Mutating a minibinder against archaeal FliE

The target was an archaeal protein annotated as flagellar hook-basal body complex protein FliE, or possibly one domain of it.

Target sequence: MTPIILVVGMPGCGKSTFIEEALRFGYASISMGDIIREQTRARGLPITKSGEVAQELRKESGIDAIAHLTIPKIKKGRRYIIDGIRGISEVDTFKQHFDSIVIAIHSSPASRFERLRTRGREDDPSTREEFEKRDRRELGFGIGDAIALADVMMINDNGIATFQRQAQLCLSEIGSYEDTKDR

Starting minibinder, 64 residues: MIFFKNKNPERFYRSAIRVFAKYAESPEELERFKRQLREYVEKGNYYGMAALVQAQFMAFARRE

Structure prediction before any mutation:
């Protein structure tokens, strides 16, 4: 029985690359951001209100509210990777319901800033000050504790191809749990 | 570089070789990696295994 994967990391750490490799290994991806968008649509609100809906859910039902909404999407007999985790409280909630492995991905602040600046989405920081402010906000959600307490730490500072091979190794090791009975 | 909290040298070895097999340029290169990595397994040197694997992944990436 393969555990669900809980992937965590600061913005720009390389989670999307790891998730792409997981899809190739047969994992289904569930994004907590998609759960929030679903809740926004169910309330008859435009997608531009998703941030406000997420805040309301967390104020009303707790910091792990979105994790609780995600849990019913996880079906027995399928392998899952969960994206969009913001903090340790959400990790703890998933672990209460599922056998889970927490994969932390780390890159240096310099590397992460360069990736986000080069990527250039409208909400990505374009200055070092914006980048540092976003990092502090993410840390305030509890992501630092989730990273520090992870089961696996992957350092992504040596190029995308090197990281892809690290991801393949990680996913192969997790998958070999199903291939042996001496775990 | 990758670190598992629950160290299992034999599982790490098998997983690394599965990846090396995809990128080695010859059967001889793959067998050389197997021998080098096996030496670390036999000595119980987990960090040496991780360092060797990282170096090889970087070498493969430079070829591409």
């Amino acid at each position: 029985m393969t555990p669900i994967i809980l992937v965590v990391g600061m913005p720009g750490c390389g989670k999307s690359t790891f998730i792409e490799e997981a899809l190739r290994f047969g994992y289904a991806s569930i994004s907590m951001g998609d759960i929030i968008r679903e809740q926004t649509r169910a309330r008859g609100l435009p997608i531009t209100k998703s941030g406000e809906v997420a805040q309301e859910l967390r104020k009303e039902s707790g910091i792990d509210a979105i994790a609780h909404l995600t849990i019913p999407k996880i079906k027995k007999g399928r392998r899952y990777i969960i994206d969009g985790i913001r903090g340790i409280s959400e990790v703890d909630t998933f672990k209460q319901h599922f056998d889970s492995i927490v994969i932390a991905i780390h890159s240096s602040p310099a590397s992460r800033f360069e990736r986000l600046r080069t990527r250039g989405r409208e909400d990505d920081p374009s200055t070092r000050e914006e980048f540092e402010k976003r990092d502090r906000r993410e840390l305030g959600f509890g992501i630092g504790d989730a990273i520090a307490l992870a089961d696996v730490m992957m350092i992504n500072d040596n190029g995308i191809a090197t990281f892809q091979r690290q991801a393949q190794l990680c996913l192969s090791e997790i998958g070999s749990y199903e291939d042996t009975k001496d775990r | 570089m990758i670190f598992f909290k629950n160290k299992n040298p034999e599982r790490f070895y098998r997983s690394a070789i599965r990846v090396f097999a995809k990128y080695a340029e010859s059967p001889e290169e793959l067998e050389r990696f197997k021998r080098q990595l096996r030496e670390y397994v036999e000595k119980g040197n987990y960090y040496g295994m991780a360092a060797l694997v990282q170096a090889q992944f970087m070498a493969f990436a430079r070829r591409e």

The site lay near the target's C terminus and comprised a strand from V152 to I155, the flanking loop residues D151 and N158, and a helix face running from A161 to Y177. All structures and outcomes here came from computational prediction, and none was confirmed by experiment.

In the starting model, the binder's N-terminal strand paired with the target strand, with M1, F3 and K5 making backbone hydrogen bonds to target I155, M153 and D151, respectively. Between them, binder I2 and F4 packed against the target's strand and helix. The binder's first and third helices covered that target helix, placing F12, S15, V19 and F57 around target L169. Each candidate was made from the best design up to that point, called the parent sequence, and compared with it. All mutations were in the binder.

1. R18→L in the first helix and Q54→S in the third were predicted to destabilize the complex severely. R18 had hydrogen-bonded to target S172, while Q54 had only grazed target N158, T162 and Q166. Leucine cannot make that bond and serine has less reach than glutamine, but the candidate could not be placed reliably on the target, so its contacts were unknown.

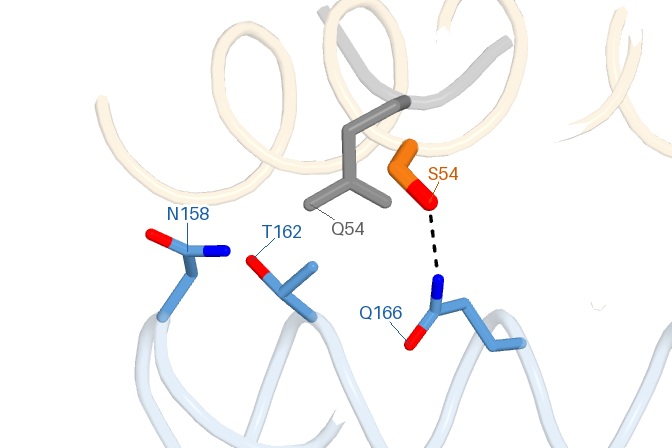
Q54→S beside target N158, T162 and Q166, with the old side chain in gray, the new one in orange and target residues in blue. In every panel, a dashed line is a polar contact in that particular model; the text goes by what most predictions agree on, which may be fewer bonds.

2. V53→L and Q54→I, neighbors in the third helix, scored far below the parent sequence. V53 had made only glancing contact with target L169, and Q54 had sat loosely by the target's polar N158, T162 and Q166. No dependable binding mode emerged. A branched hydrocarbon may suit that polar patch poorly, although such light contacts hardly explained so large a loss.

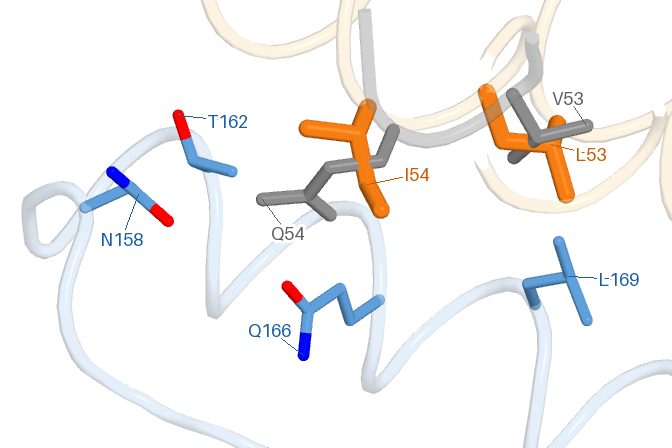
V53→L and Q54→I overlaid on the parent pose, with target N158, T162, Q166 and L169.

3. S15→A and K22→E, both in the first helix, were predicted to strengthen binding greatly. A15 kept the packing against target L169, S172 and E173 but gave up serine's hydrogen bond to the E173 backbone. Binder R11 now bonded to that backbone and formed a salt bridge with the E173 side chain. K22 had hydrogen-bonded to target Q168, whereas E22 found no lasting partner. Alanine favors helices, and removing the hydroxyl may have let R11 engage, though the two mutations were not tested separately. Both were carried forward.

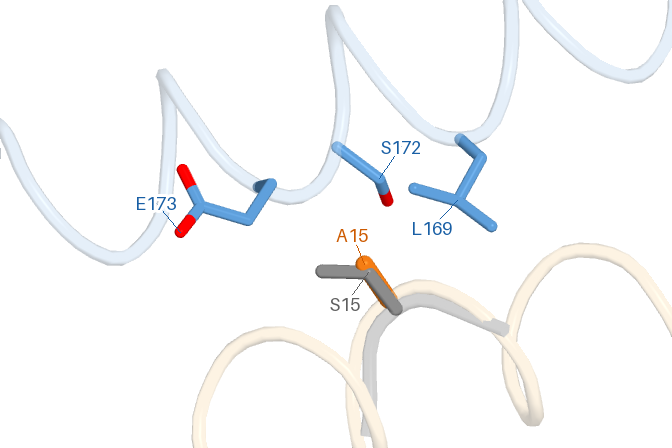
S15→A with target L169, S172 and E173.

4. The pairing of R11→P in the first helix with F60→T in the third was predicted to be highly damaging. R11 had held target E173 through its salt bridge, bonded to the backbone of E173 and S176, and lain against Y177. Proline merely brushed E173 and S176. T60 gained a hydrogen bond to target R165, but binder M1 lost its pairing with target I155, and binder I2 drew away from target M154 and C170. Losing the arginine, perhaps with some helix distortion by proline, was a plausible cause.

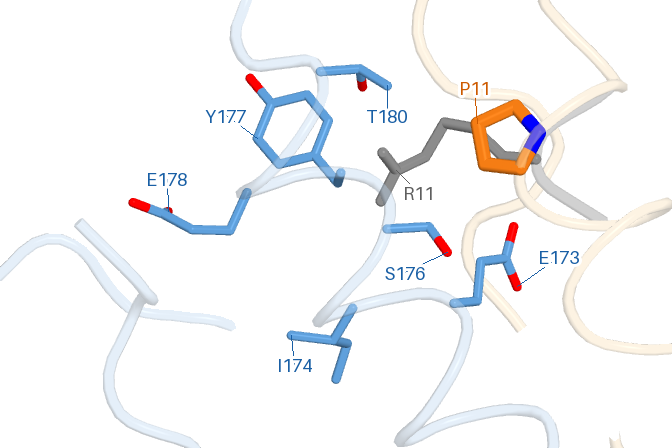
R11→P with nearby target residues, including E173, S176 and Y177.

5. With F3→V in the strand and V19→I in the first helix, the candidate scored far below the parent sequence. V3 retained the backbone bond to target M153. I19 still rested on target Q168 and L169 but lacked valine's contact with R165. These modest changes did not account for the size of the drop.

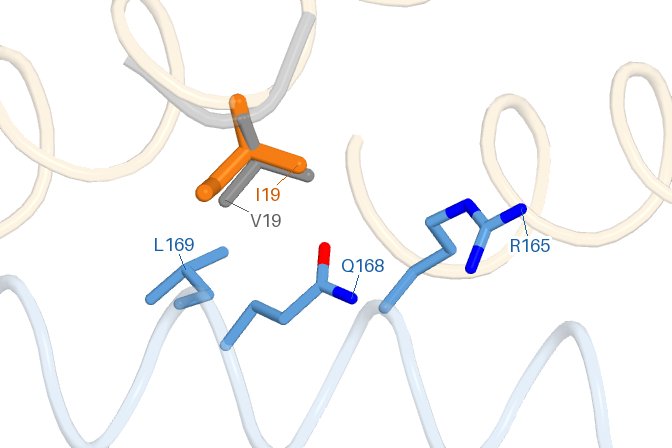
V19→I with target R165, Q168 and L169.

6. The adjacent strand mutations F3→W and F4→L were predicted to weaken binding sharply. The backbone bond to target M153 passed from binder position 3 to I2, L4 paired with target D151, and binder M1 lost its bond to target I155. W3 now lay against target V152, while F4's packing with target V152, L169 and E173 was gone. The strand appeared to have slipped out of register, displacing the side chains that had anchored it.

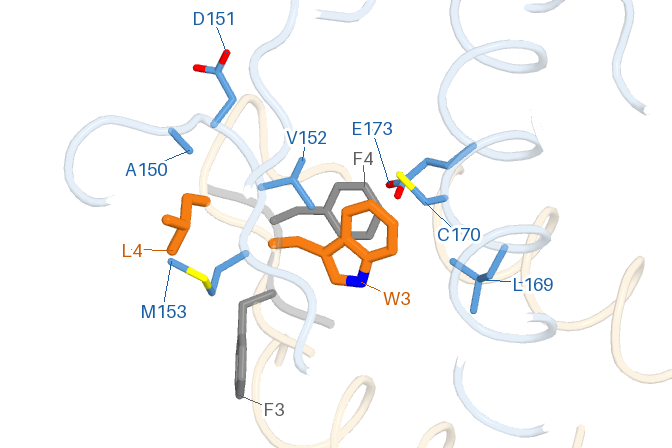
F3→W and F4→L with target A150 to M153, L169, C170 and E173.

7. F3→K in the strand, together with M58→E in the third helix, was predicted to be strongly deleterious. K3 preserved the backbone bond to target M153. E58 replaced methionine's packing against target N158 with a hydrogen bond, while binder Q54 lost the bond it made to N158 in the parent. Glutamate may have competed with Q54, but a cost from the lysine could not be excluded.

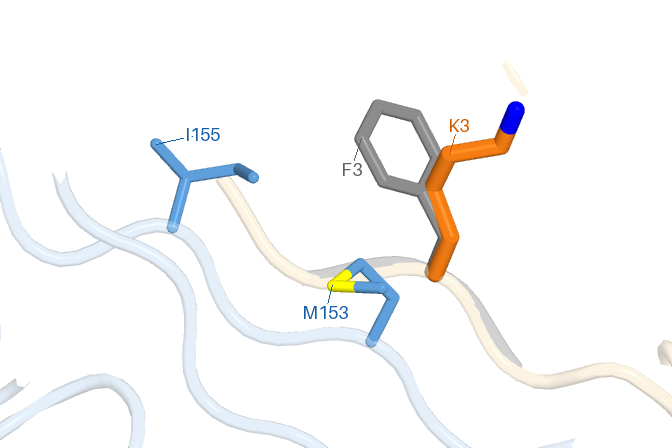
F3→K with target M153 and I155.

8. N45→D in a loop and M49→L in the third helix were predicted to stabilize the complex. Neither position touched the target consistently, before or after, so the contacts offered no explanation. One possibility was a steadier binder fold, since aspartate often suits the approach to a helix and leucine forms helices well. Both mutations joined the parent sequence.

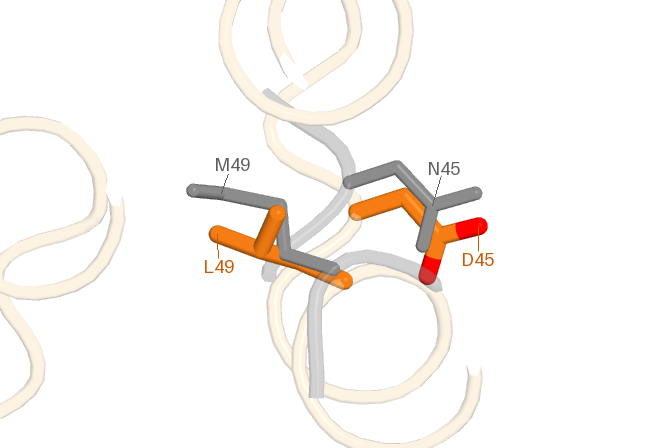
N45→D and M49→L, with no target residue near enough to be drawn.

9. M1→S and K5→Y, at opposite ends of the strand segment, scored far below the new parent sequence. The M1 backbone had bonded to target I155 and Q166, and K5 had both paired with and leaned against target D151. The candidate's position on the target was uncertain. Either new residue could in principle make the same backbone bonds, so the side chains probably mattered too, perhaps including lysine's charge near the aspartate.

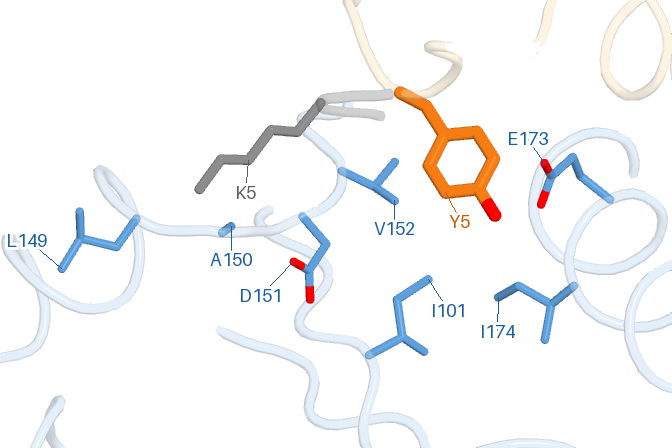
K5→Y overlaid on the parent pose, with target residues including A150, D151, V152 and E173.

10. Combining I2→M in the strand with M58→Q in the third helix was predicted to destabilize the complex markedly. I2 had nestled among target V152, M154, L169 and C170, and M58 had covered target N158 and T162. No trustworthy arrangement was found for the candidate. Isoleucine's compact, strand-favoring shape may fit that hydrophobic patch better than flexible methionine, though the glutamine could also have contributed.

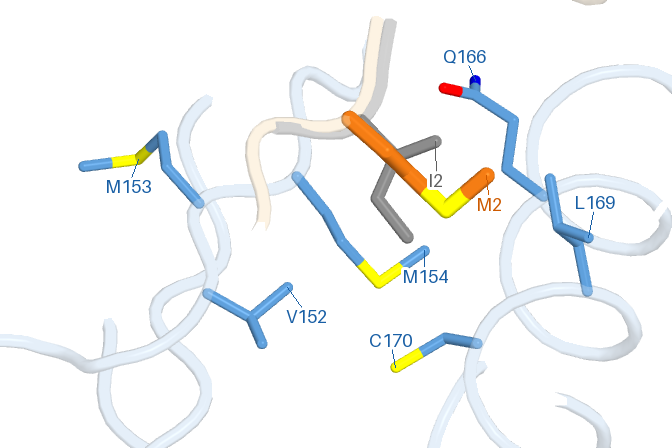
I2→M with target V152, M153, M154, Q166, L169 and C170.

11. At the same positions, I2→V and M58→E were predicted to weaken binding substantially. V2 touched target M154, Q166 and L169 but no longer reached V152 or C170, and E58 kept contact with target N158 but not T162. The hydrogen bonds from binder R18 to target S172 and from binder Q54 to target N158 disappeared. Valine may have underfilled the patch, and the Q54 bond had now been lost in both candidates carrying E58.

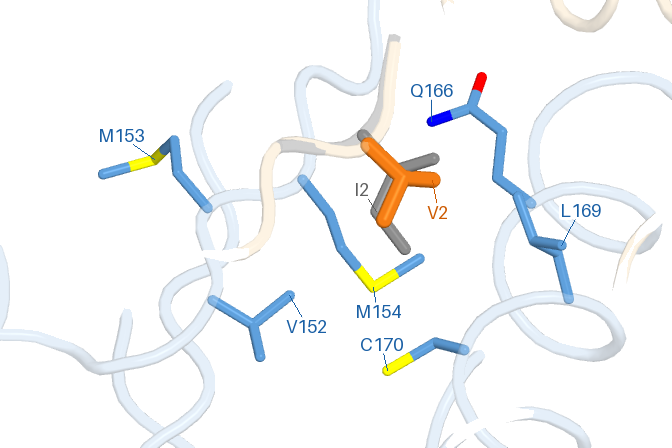
I2→V with target V152, M153, M154, Q166, L169 and C170.

12. F3→Y in the strand and R11→I in the first helix were predicted to be very damaging. Y3 lost the backbone bond to target M153 and only skimmed D151 and V152. I11 still packed against target E173 and Y177 but could supply neither arginine's salt bridge nor its hydrogen bond. Binder M1 and R18 also lost their bonds to target Q166 and S172, respectively. Packing alone seemed insufficient at position 11, although the disturbed strand clouded that reading.

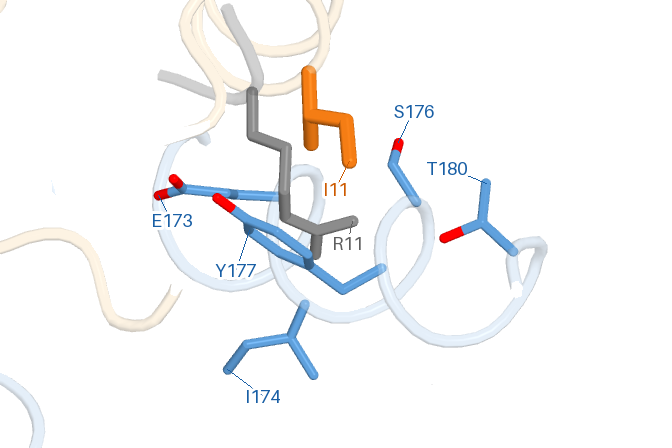
R11→I with target E173, I174, S176, Y177 and T180.

13. A candidate carrying R18→M in the first helix and F57→Q in the third scored far below the parent sequence. R18 had bonded to target S172, and the F57 ring had lain across target R165, Q166 and L169. The new complex was too uncertain to interpret. Methionine cannot replace arginine as a hydrogen-bond donor and glutamine lacks a broad nonpolar face, so either could have been responsible.

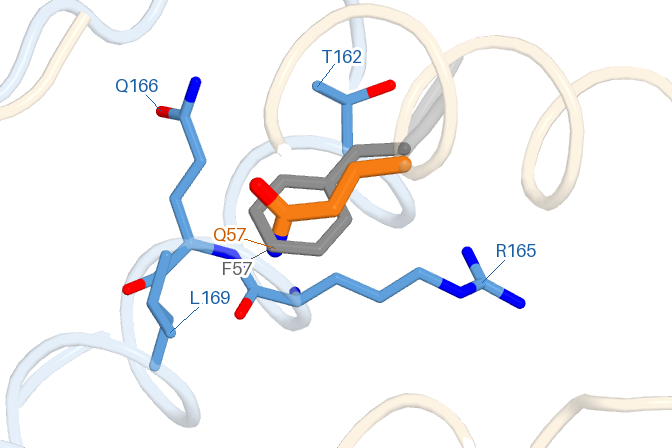
F57→Q with target T162, R165, Q166 and L169.

14. I2→Q in the strand and K5→W just beyond it were predicted to be severely deleterious. I2 had occupied the hydrophobic patch around target V152 and M154, and K5 had sat against target D151. No convincing docking remained. Burying a polar amide in that patch would probably be costly, as might replacing lysine with a bulky, uncharged ring beside the aspartate.

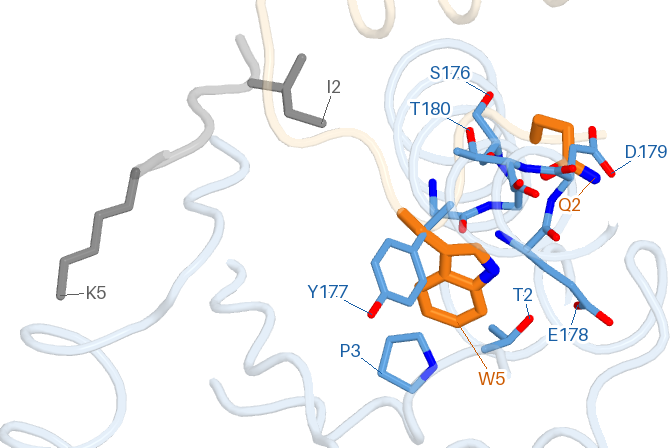
I2→Q and K5→W overlaid on the parent pose, with target T2, P3 and I174 to T180.

15. F3→M in the strand and L52→A in the third helix were predicted to be beneficial. M3 made the same backbone bond to target M153 as phenylalanine had, and position 52 had no persistent target contact in either form. The contacts thus left the gain unexplained, and it could not be assigned to one mutation. Both were kept in the parent sequence.

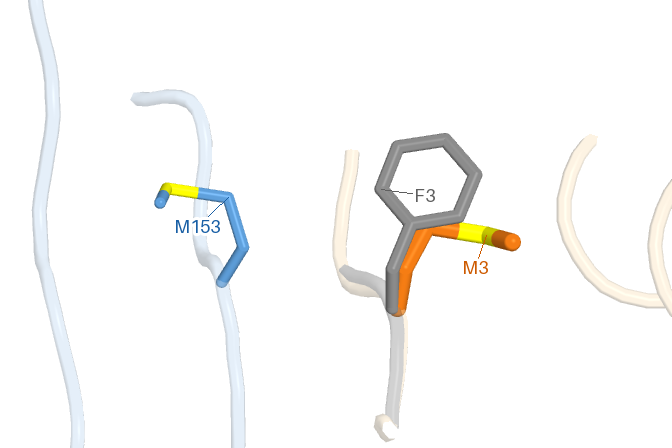
F3→M with target M153.

16. I2→M in the strand plus F57→W in the third helix was predicted to weaken binding greatly. I2 had fitted against target V152, M154 and C170, and F57 against target R165, Q166 and L169. The candidate had no well-defined placement. Both replacements were still hydrophobic, which suggested that shape or size mattered at one or both positions.

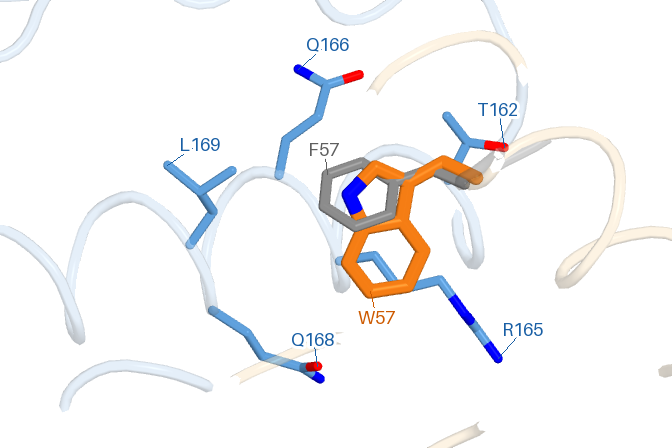
F57→W overlaid on the parent pose, with target T162, R165, Q166, Q168 and L169.

The best design overall was candidate 15, which carried F3→M, S15→A, K22→E, N45→D, M49→L and L52→A. It scored far above the starting design, and its interface was predicted with confidence.

Final sequence: MIMFKNKNPERFYRAAIRVFAEYAESPEELERFKRQLREYVEKGDYYGLAAAVQAQFMAFARRE

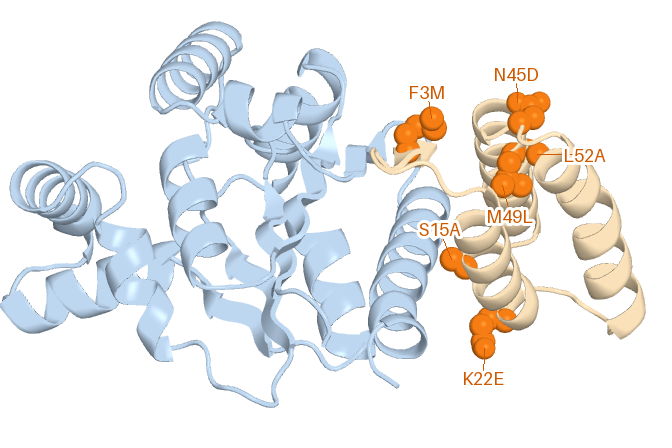
The whole final complex, with the target in pale blue, the binder in pale orange and side chains that differ from the start as orange spheres.

Because the mutations came in pairs, preferences at single positions remained inferences. The predictions favored a binder strand held in register, with the backbone of positions 1, 3 and 5 bonded to target I155, M153 and D151. Isoleucine at 2 and phenylalanine at 4 supplied the hydrophobic packing between the target's strand and helix. Methionine or phenylalanine served at position 3, with methionine at 1 and lysine at 5.

Along the target helix, the predictions favored nonpolar cover for L169 from binder F12, a small A15, V19 and F57. Polar contacts ringed this core, joining binder R11 to target E173, R18 to S172, Y23 to Q168, Q54 to N158 and Q166, and E64 to R165, while binder M58 packed against target N158 and T162. The predictions disfavored candidates that shifted the strand, changed the shape or polarity of I2 or F57, removed the arginine at 11 or 18, replaced Q54, or put an aromatic residue at 5 or a polar one at 58. The candidates they preferred kept those anchors and varied the residues around them.